Q: The target is the xylose activator XylR, of the AraC family, from Enterobacterales.

Target sequence: MPAKAIKVEQVLDAVGISRSNLEKRFKEEVGETIHTVIHSEKLEKARSLLVSTSLSINEISQMCGYPSLQYFYSVFKKEYDVTPKEYRDRHSEVML

Starting nanobody, numbered sequentially: EVQLVESGGGLVQAGGSLRLSCVASGISIGSYGHAWYRQPPGNERDWVATIIGDDTDYADSVKGRFTVSRDNAKNTLYLQMNSLEPEDTATYYCWDERYSIWGQGTLVTVSS

Predicted structure:
Amino acid sequence: MPAKAIKVEQVLDAVGISRSNLEKRFKEEVGETIHTVIHSEKLEKARSLLVSTSLSINEISQMCGYPSLQYFYSVFKKEYDVTPKEYRDRHSEVML
Amino acid sequence: EVQLVESGGGLVQAGGSLRLSCVASGISIGSYGHAWYRQPPGNERDWVATIIGDDTDYADSVKGRFTVSRDNAKNTLYLQMNSLEPEDTATYYCWDERYSIWGQGTLVTVSS
């Protein structure tokens, strides 16, 4: 399943518990909300794809489940202080 | 239930202004990113603006005319739209990152 398709509702269905109960237990166990973890994992997946593949930045945005390329640029820049393109240009592991 | 409800749309003359509201229920506005999108008649949904914390970003076509803001006490996201043009005619949607949810939209029609 593509990473962009993972949502809290899918987790709720898989474990068969209420949203309120899942969120409470997750925060108690992990120390972060489930949404914070999903947010961080989407950004880390995007970062990894930028450096390890030649997929277009738009493809990476879609694969990670962002609603638009422009939102992806905003959230990535907030986390890493550079755009996805700048990050790739500096860190890409794809060599000839 | 987690829900976003947009309002404030309507018919306005070119050069006019509107303020759209997006009221959230079941979630708190403010800790994650939010965005406004618009869908012109017969077209795809286009990005308009993003707000993440205090950082804002805008589509080139609206920069300087539109301002996104948030009132955490009212759990509401705003889009102030000034100097409206007929090309701004669209259904406007707010979006919340935390739950990956959309509102139902509010129609803005700008006549010349």

Every structure and outcome here is predicted, and none rests on measured binding.

The first round is R98Y, in CDR3. The arginine lies against target H35 and hydrogen-bonds to it through its own backbone. What happens?

A: The variant ranks lower than the starting design. Tyrosine packs against target I34 and H35, but the backbone bond goes, and binder Y32 loses its bonds to target T36 and its contact with H39. The loop may sit less well in this setting.

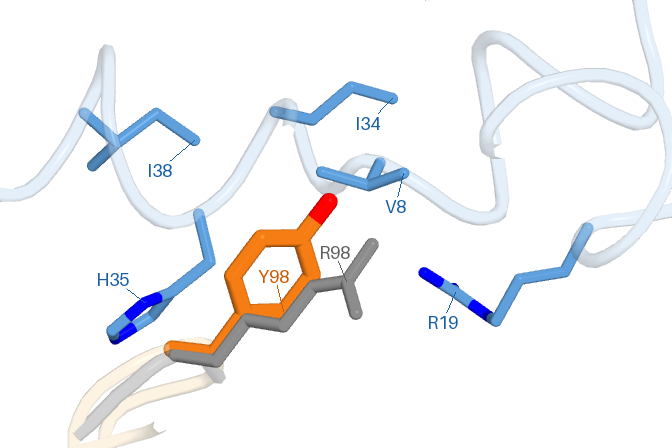
R98Y near target R19, I34 and H35, with the old side chain gray, the new one orange and target residues blue. These views use one predicted model apiece and draw its polar contacts as dashes; the text follows the consensus of the predictions, so the two can differ.

Q: What about I52Q? This CDR2 isoleucine rests on target Y71, S74, V75 and K78.

A: Predicted affinity falls sharply, and no reliable binding arrangement emerges. Polar glutamine is probably a poor cover for this largely nonpolar patch of helix.

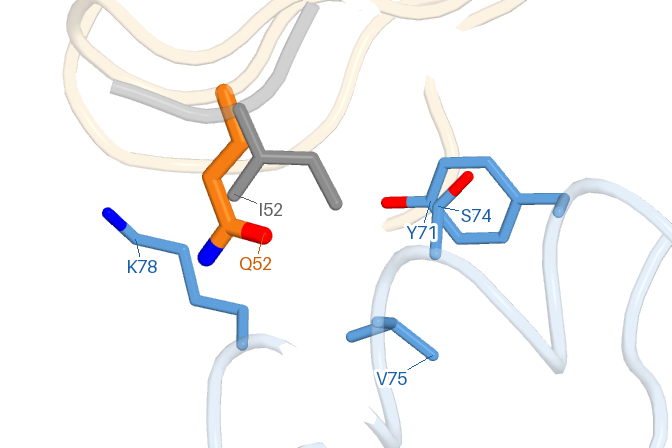
I52Q overlaid on the earlier pose, by target Y71, S74, V75 and K78.

Q: E97D shortens a CDR3 glutamate that hydrogen-bonds to target H39 and Y71 and leans on the Y71 ring.

A: The rank is about unchanged, so the incumbent stays. Aspartate keeps both Y71 interactions but misses H39. Binder Y32 again loses its T36 bonds and H39 contact, while binder R98 gains a salt bridge to target E23, which may compensate.

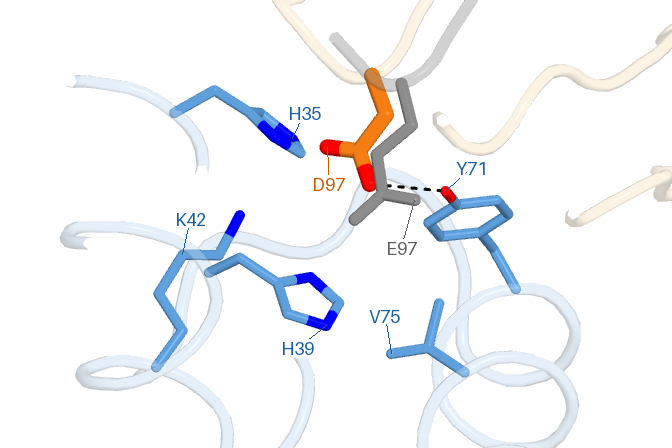
E97D with target H35, H39 and Y71.

Q: G33Y replaces a CDR1 glycine that only grazes target Y71. How does it fare?

A: It is far less likely to bind, by the model, which cannot place it with confidence. There may be no room for a ring here.

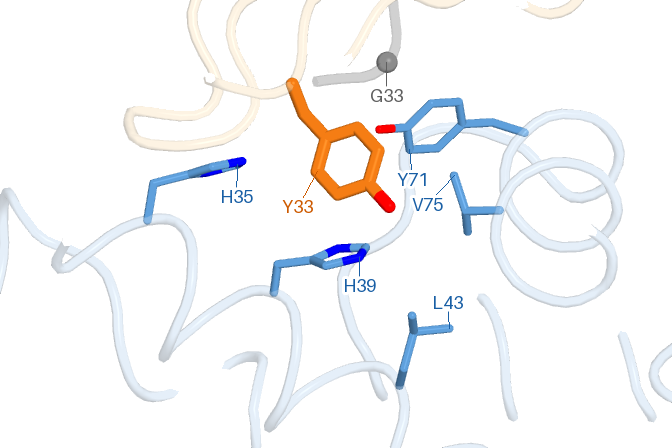
G33Y among target H39, L43, Y71 and V75.

Q: G33F+Y99N changes that glycine along with a CDR3 tyrosine that lies against target R19 and H35 and hydrogen-bonds to E23.

A: The pair comes out far behind in the prediction, without a dependable pose. The previous round makes the ring at 33 a suspect, but the two effects are not separated.

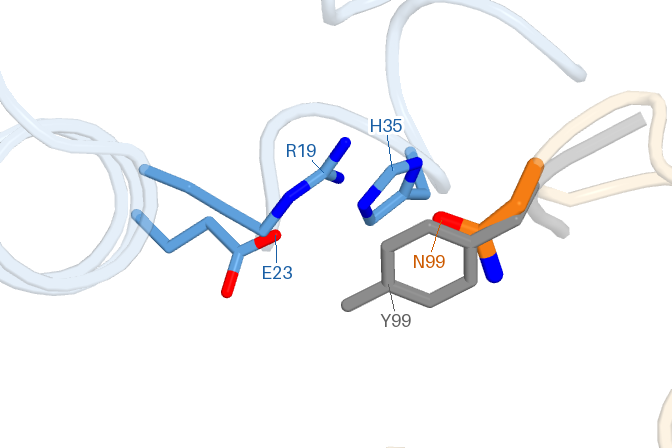
Y99N overlaid on the earlier pose, near target R19, E23 and H35.

Q: And G33A, at the same glycine beside target Y71?

A: It too ranks much lower, with its placement uncertain. Even a methyl group seems too much, suggesting either a very close approach to the target or a backbone shape that needs glycine.

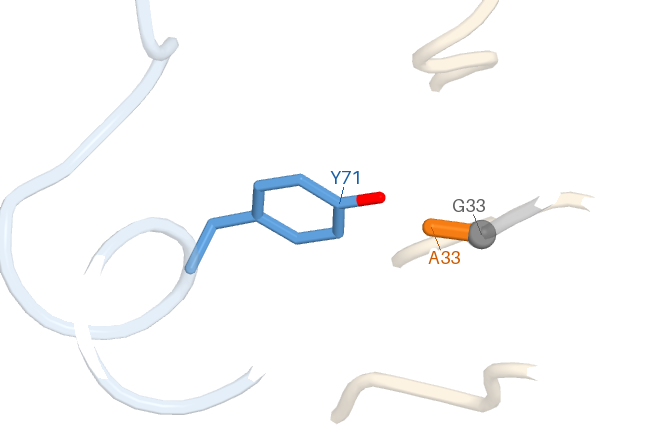
G33A overlaid on the earlier pose, beside target Y71.

Q: R98K swaps one positive residue for another at the contact with target H35.

A: Predicted affinity holds about level, and arginine stays. Lysine preserves the packing and backbone bond, so neither seems to need arginine's guanidinium group.

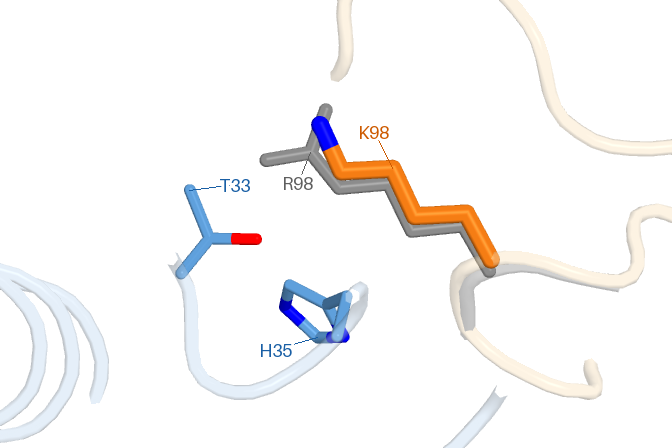
R98K near target T33 and H35.

Q: What does Y99K do to the tyrosine touching target R19, E23 and H35?

A: It is predicted to weaken binding greatly, and no convincing complex forms. Losing the ring and putting a positive charge near target R19 may both contribute.

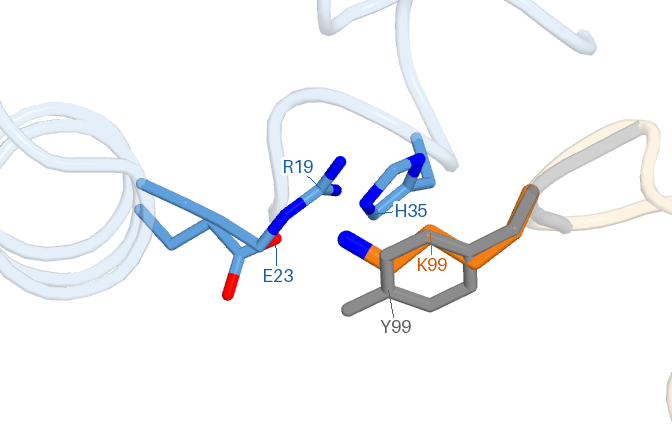
Y99K overlaid on the earlier pose, by target R19, E23 and H35.

Q: H34D changes a CDR1 histidine with only marginal contact to target Y71.

A: This ranks higher and becomes the incumbent. Aspartate hardly reaches Y71 either, so the contacts do not explain the gain.

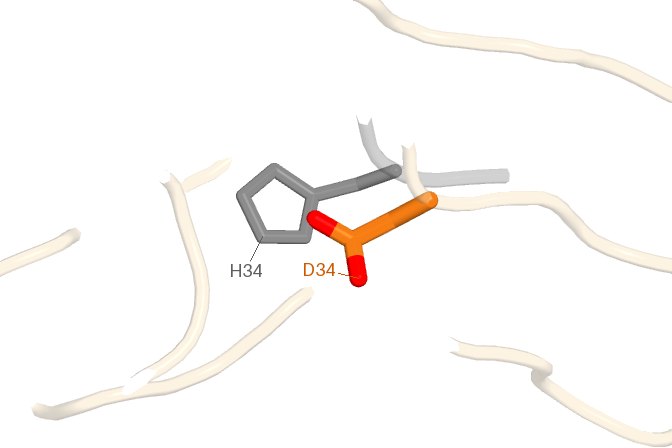
H34D, with no target residue close enough to show.

Q: Next is E97G+Y99L. The glutamate bonds to target H39 and Y71; the tyrosine now just packs against target R19 and H35.

A: Predicted affinity drops steeply, leaving no trustworthy pose. Glycine removes the side-chain bonds and may loosen CDR3, though leucine could share the blame.

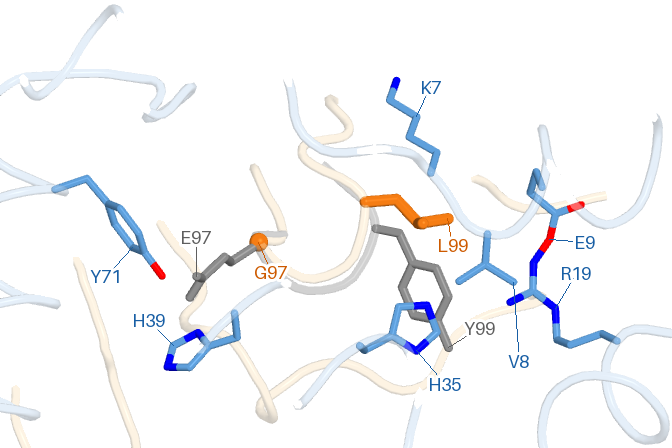
E97G+Y99L overlaid on the earlier pose, with target R19, H35, H39 and Y71.

Q: R98L+Y99K replaces the arginine hydrogen-bonded to target H35 and the tyrosine lying on R19 and H35.

A: The variant comes out behind in the prediction. Both new residues touch H35, but the hydrogen bond and R19 contact vanish, and either loss could matter. Lysine at 99 does allow a pose in this combination.

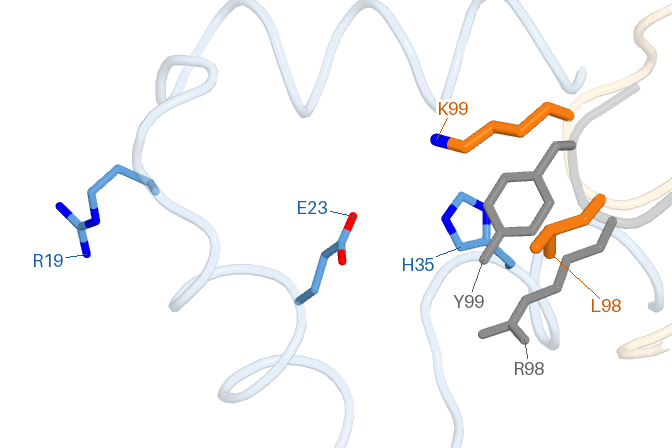
R98L+Y99K near target R19, E23 and H35.

Q: Y32F removes a hydroxyl in CDR1. The tyrosine packs against target H35, T36 and H39, bonding to T36 and to the backbone of H35 and T36.

A: The mutation is predicted to strengthen binding and is carried forward. Phenylalanine keeps the packing without those bonds. Burying a hydroxyl means stripping away water, and its bonds may not have repaid that cost.

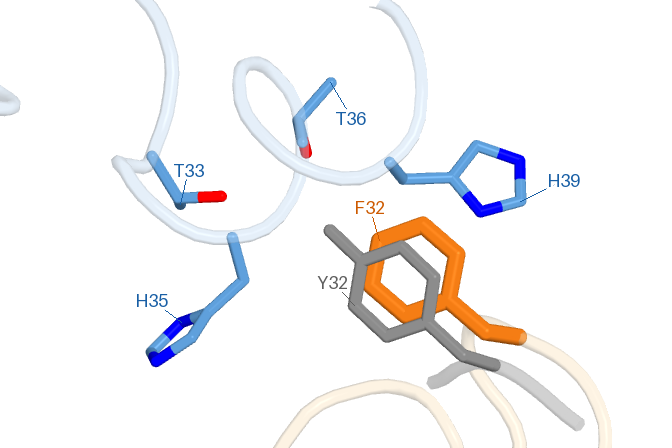
Y32F against target H35, T36 and H39.

Q: How about T50F, at a CDR2 threonine resting on target Y71?

A: By the model, it is much less likely to bind, and its position is unresolved. A large ring plausibly crowds Y71.

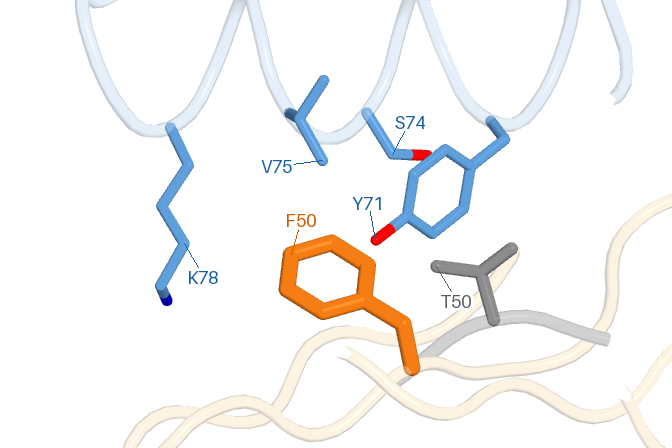
T50F near target Y71, S74 and V75.

Q: Y99N now comes alone, replacing the ring against target R19 and H35.

A: The prediction puts it roughly level with the incumbent, which is kept. Asparagine only brushes H35, so the ring appears dispensable in this background. That points toward G33F in the earlier pair, although the design has changed since.

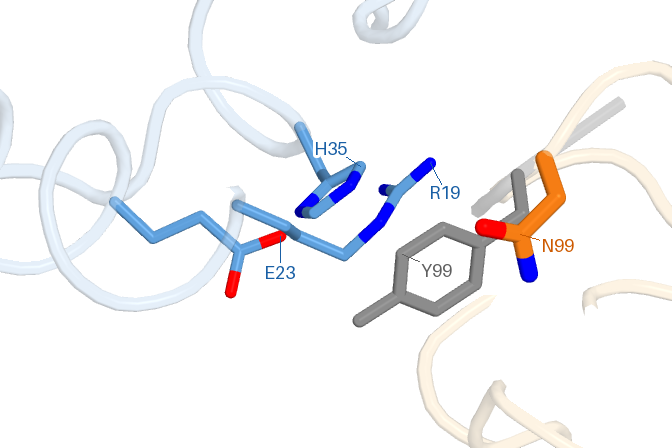
Y99N near target R19, E23 and H35.

Q: G53F+D55L alters CDR2, where the glycine skims target K78 and the aspartate forms a salt bridge with it.

A: It ranks far lower and has no reliable pose. Leucine cannot pair with the lysine's charge, and replacing glycine may distort the turn; neither effect is isolated.

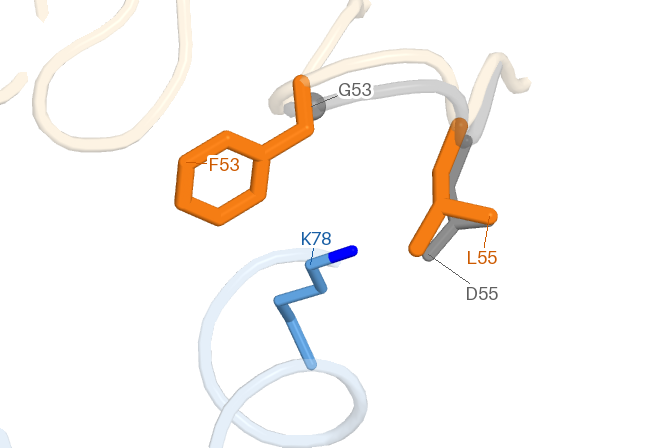
G53F+D55L overlaid on the earlier pose, beside target K78.

Q: S100H enlarges a CDR3 serine that scarcely reaches target K7 and K42.

A: Predicted affinity falls. Histidine packs against K42 and its backbone bonds to K7, but a bulky ring with no negative charge may be a poor match for two lysines.

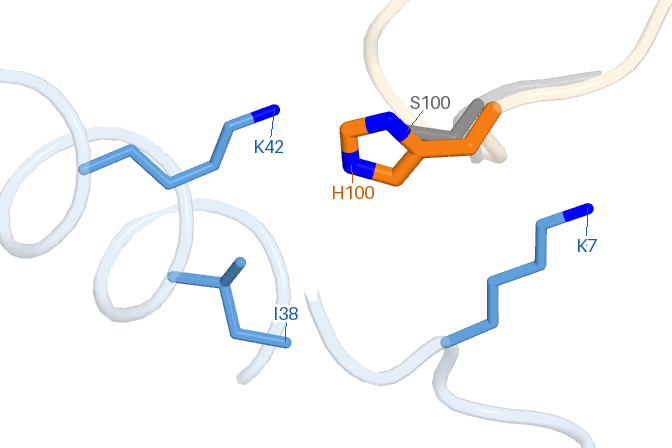
S100H with target K7, I38 and K42.

Q: R98Y+S100D changes the arginine, now simply packed against target H35, and that same serine near the lysines.

A: Together they come out ahead in the prediction, giving a new incumbent. D100 forms a salt bridge with target K7. Y98 bonds to target T33, packs against H35 and makes a backbone bond to it, while binder F32 loses its H35 contact. Removing a positive charge and adding a negative one may suit this basic surface. R98Y alone ranked lower in the starting design, so its effect may depend on context; neither mutation can take sole credit.

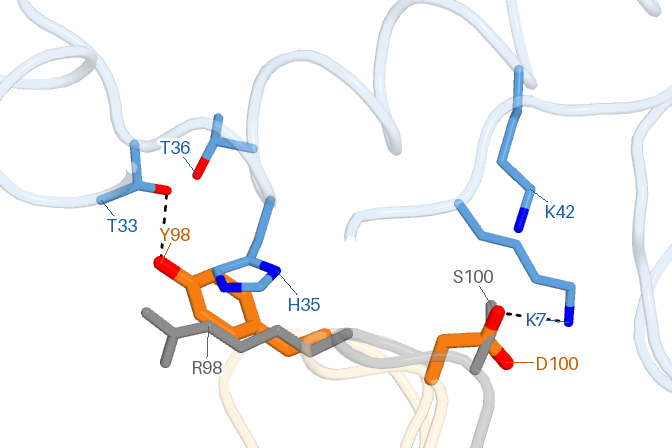
R98Y+S100D with target K7, T33, H35 and K42.

Q: What of T50I, at the threonine against target Y71?

A: It is predicted to weaken binding severely, with no settled pose. Like phenylalanine, isoleucine is larger and lacks a hydroxyl, so the site may need threonine's size, its polarity or both.

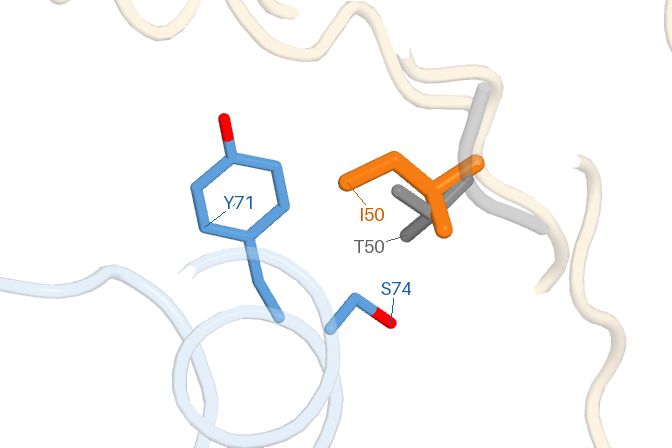
T50I overlaid on the earlier pose, by target Y71 and S74.

Q: Y98H+D100W replaces the tyrosine bonded to target T33 and H35 and the aspartate paired with target K7.

A: The variant is less likely to bind, by the model. H98 keeps only the H35 packing. W100 spreads over target K7, K42, G65 and Y66 and bonds to the G65 backbone, while binder F32 regains target H35 and binder T50 reaches target S74. The broader contact apparently does not make up for the lost salt bridge and hydrogen bonds.

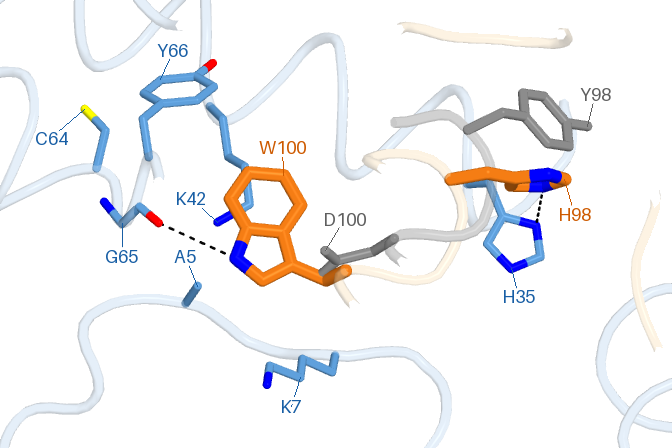
Y98H+D100W with target K7, H35, K42, G65 and Y66.

Q: Which design is best overall?

A: The one carrying Y32F+H34D+R98Y+S100D. It ranks far higher than the start, and its interface is predicted with confidence.

Final sequence: EVQLVESGGGLVQAGGSLRLSCVASGISIGSFGDAWYRQPPGNERDWVATIIGDDTDYADSVKGRFTVSRDNAKNTLYLQMNSLEPEDTATYYCWDEYYDIWGQGTLVTVSS

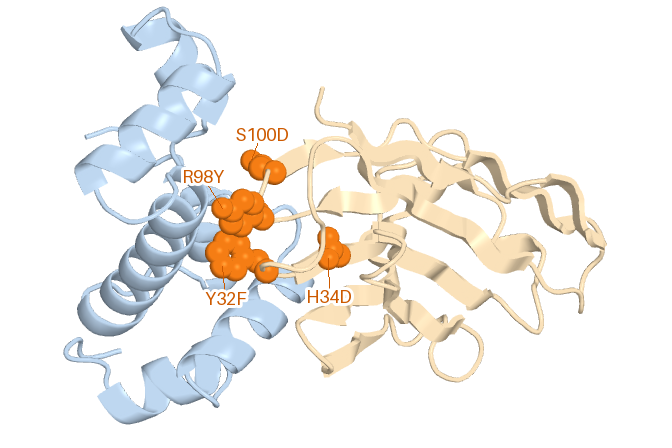
The final complex, with the target pale blue, the binder pale orange and the changed side chains as orange spheres.

Q: What does this target want from a binder?

A: The predictions favor a close fit around target Y71. Binder G33 bonds to it through the backbone, T50 and W95 pack against it, and I52 covers it along with target S74, V75 and K78. Glycine at 33, threonine at 50 and a hydrophobic residue at 52 are preferred. An acid at 97 bonds to Y71, with glutamate also reaching target H39.

Along target H35, T36 and H39, the predictions favor phenylalanine at binder 32 and tyrosine at 98, the latter in company with D100. Aspartates at binder 55 and 100 meet target K78 and K7, and aspartate is also preferred at 34, for unclear reasons. Framework residues Y37, W47 and W102 cover target P67, S68 and Q70, though they are never varied.

The things to avoid are a side chain at binder 33, larger hydrophobic residues at 50, glutamine at 52, lysine at 99 and bulky rings at 100. Extra contacts alone do not make a design rank higher.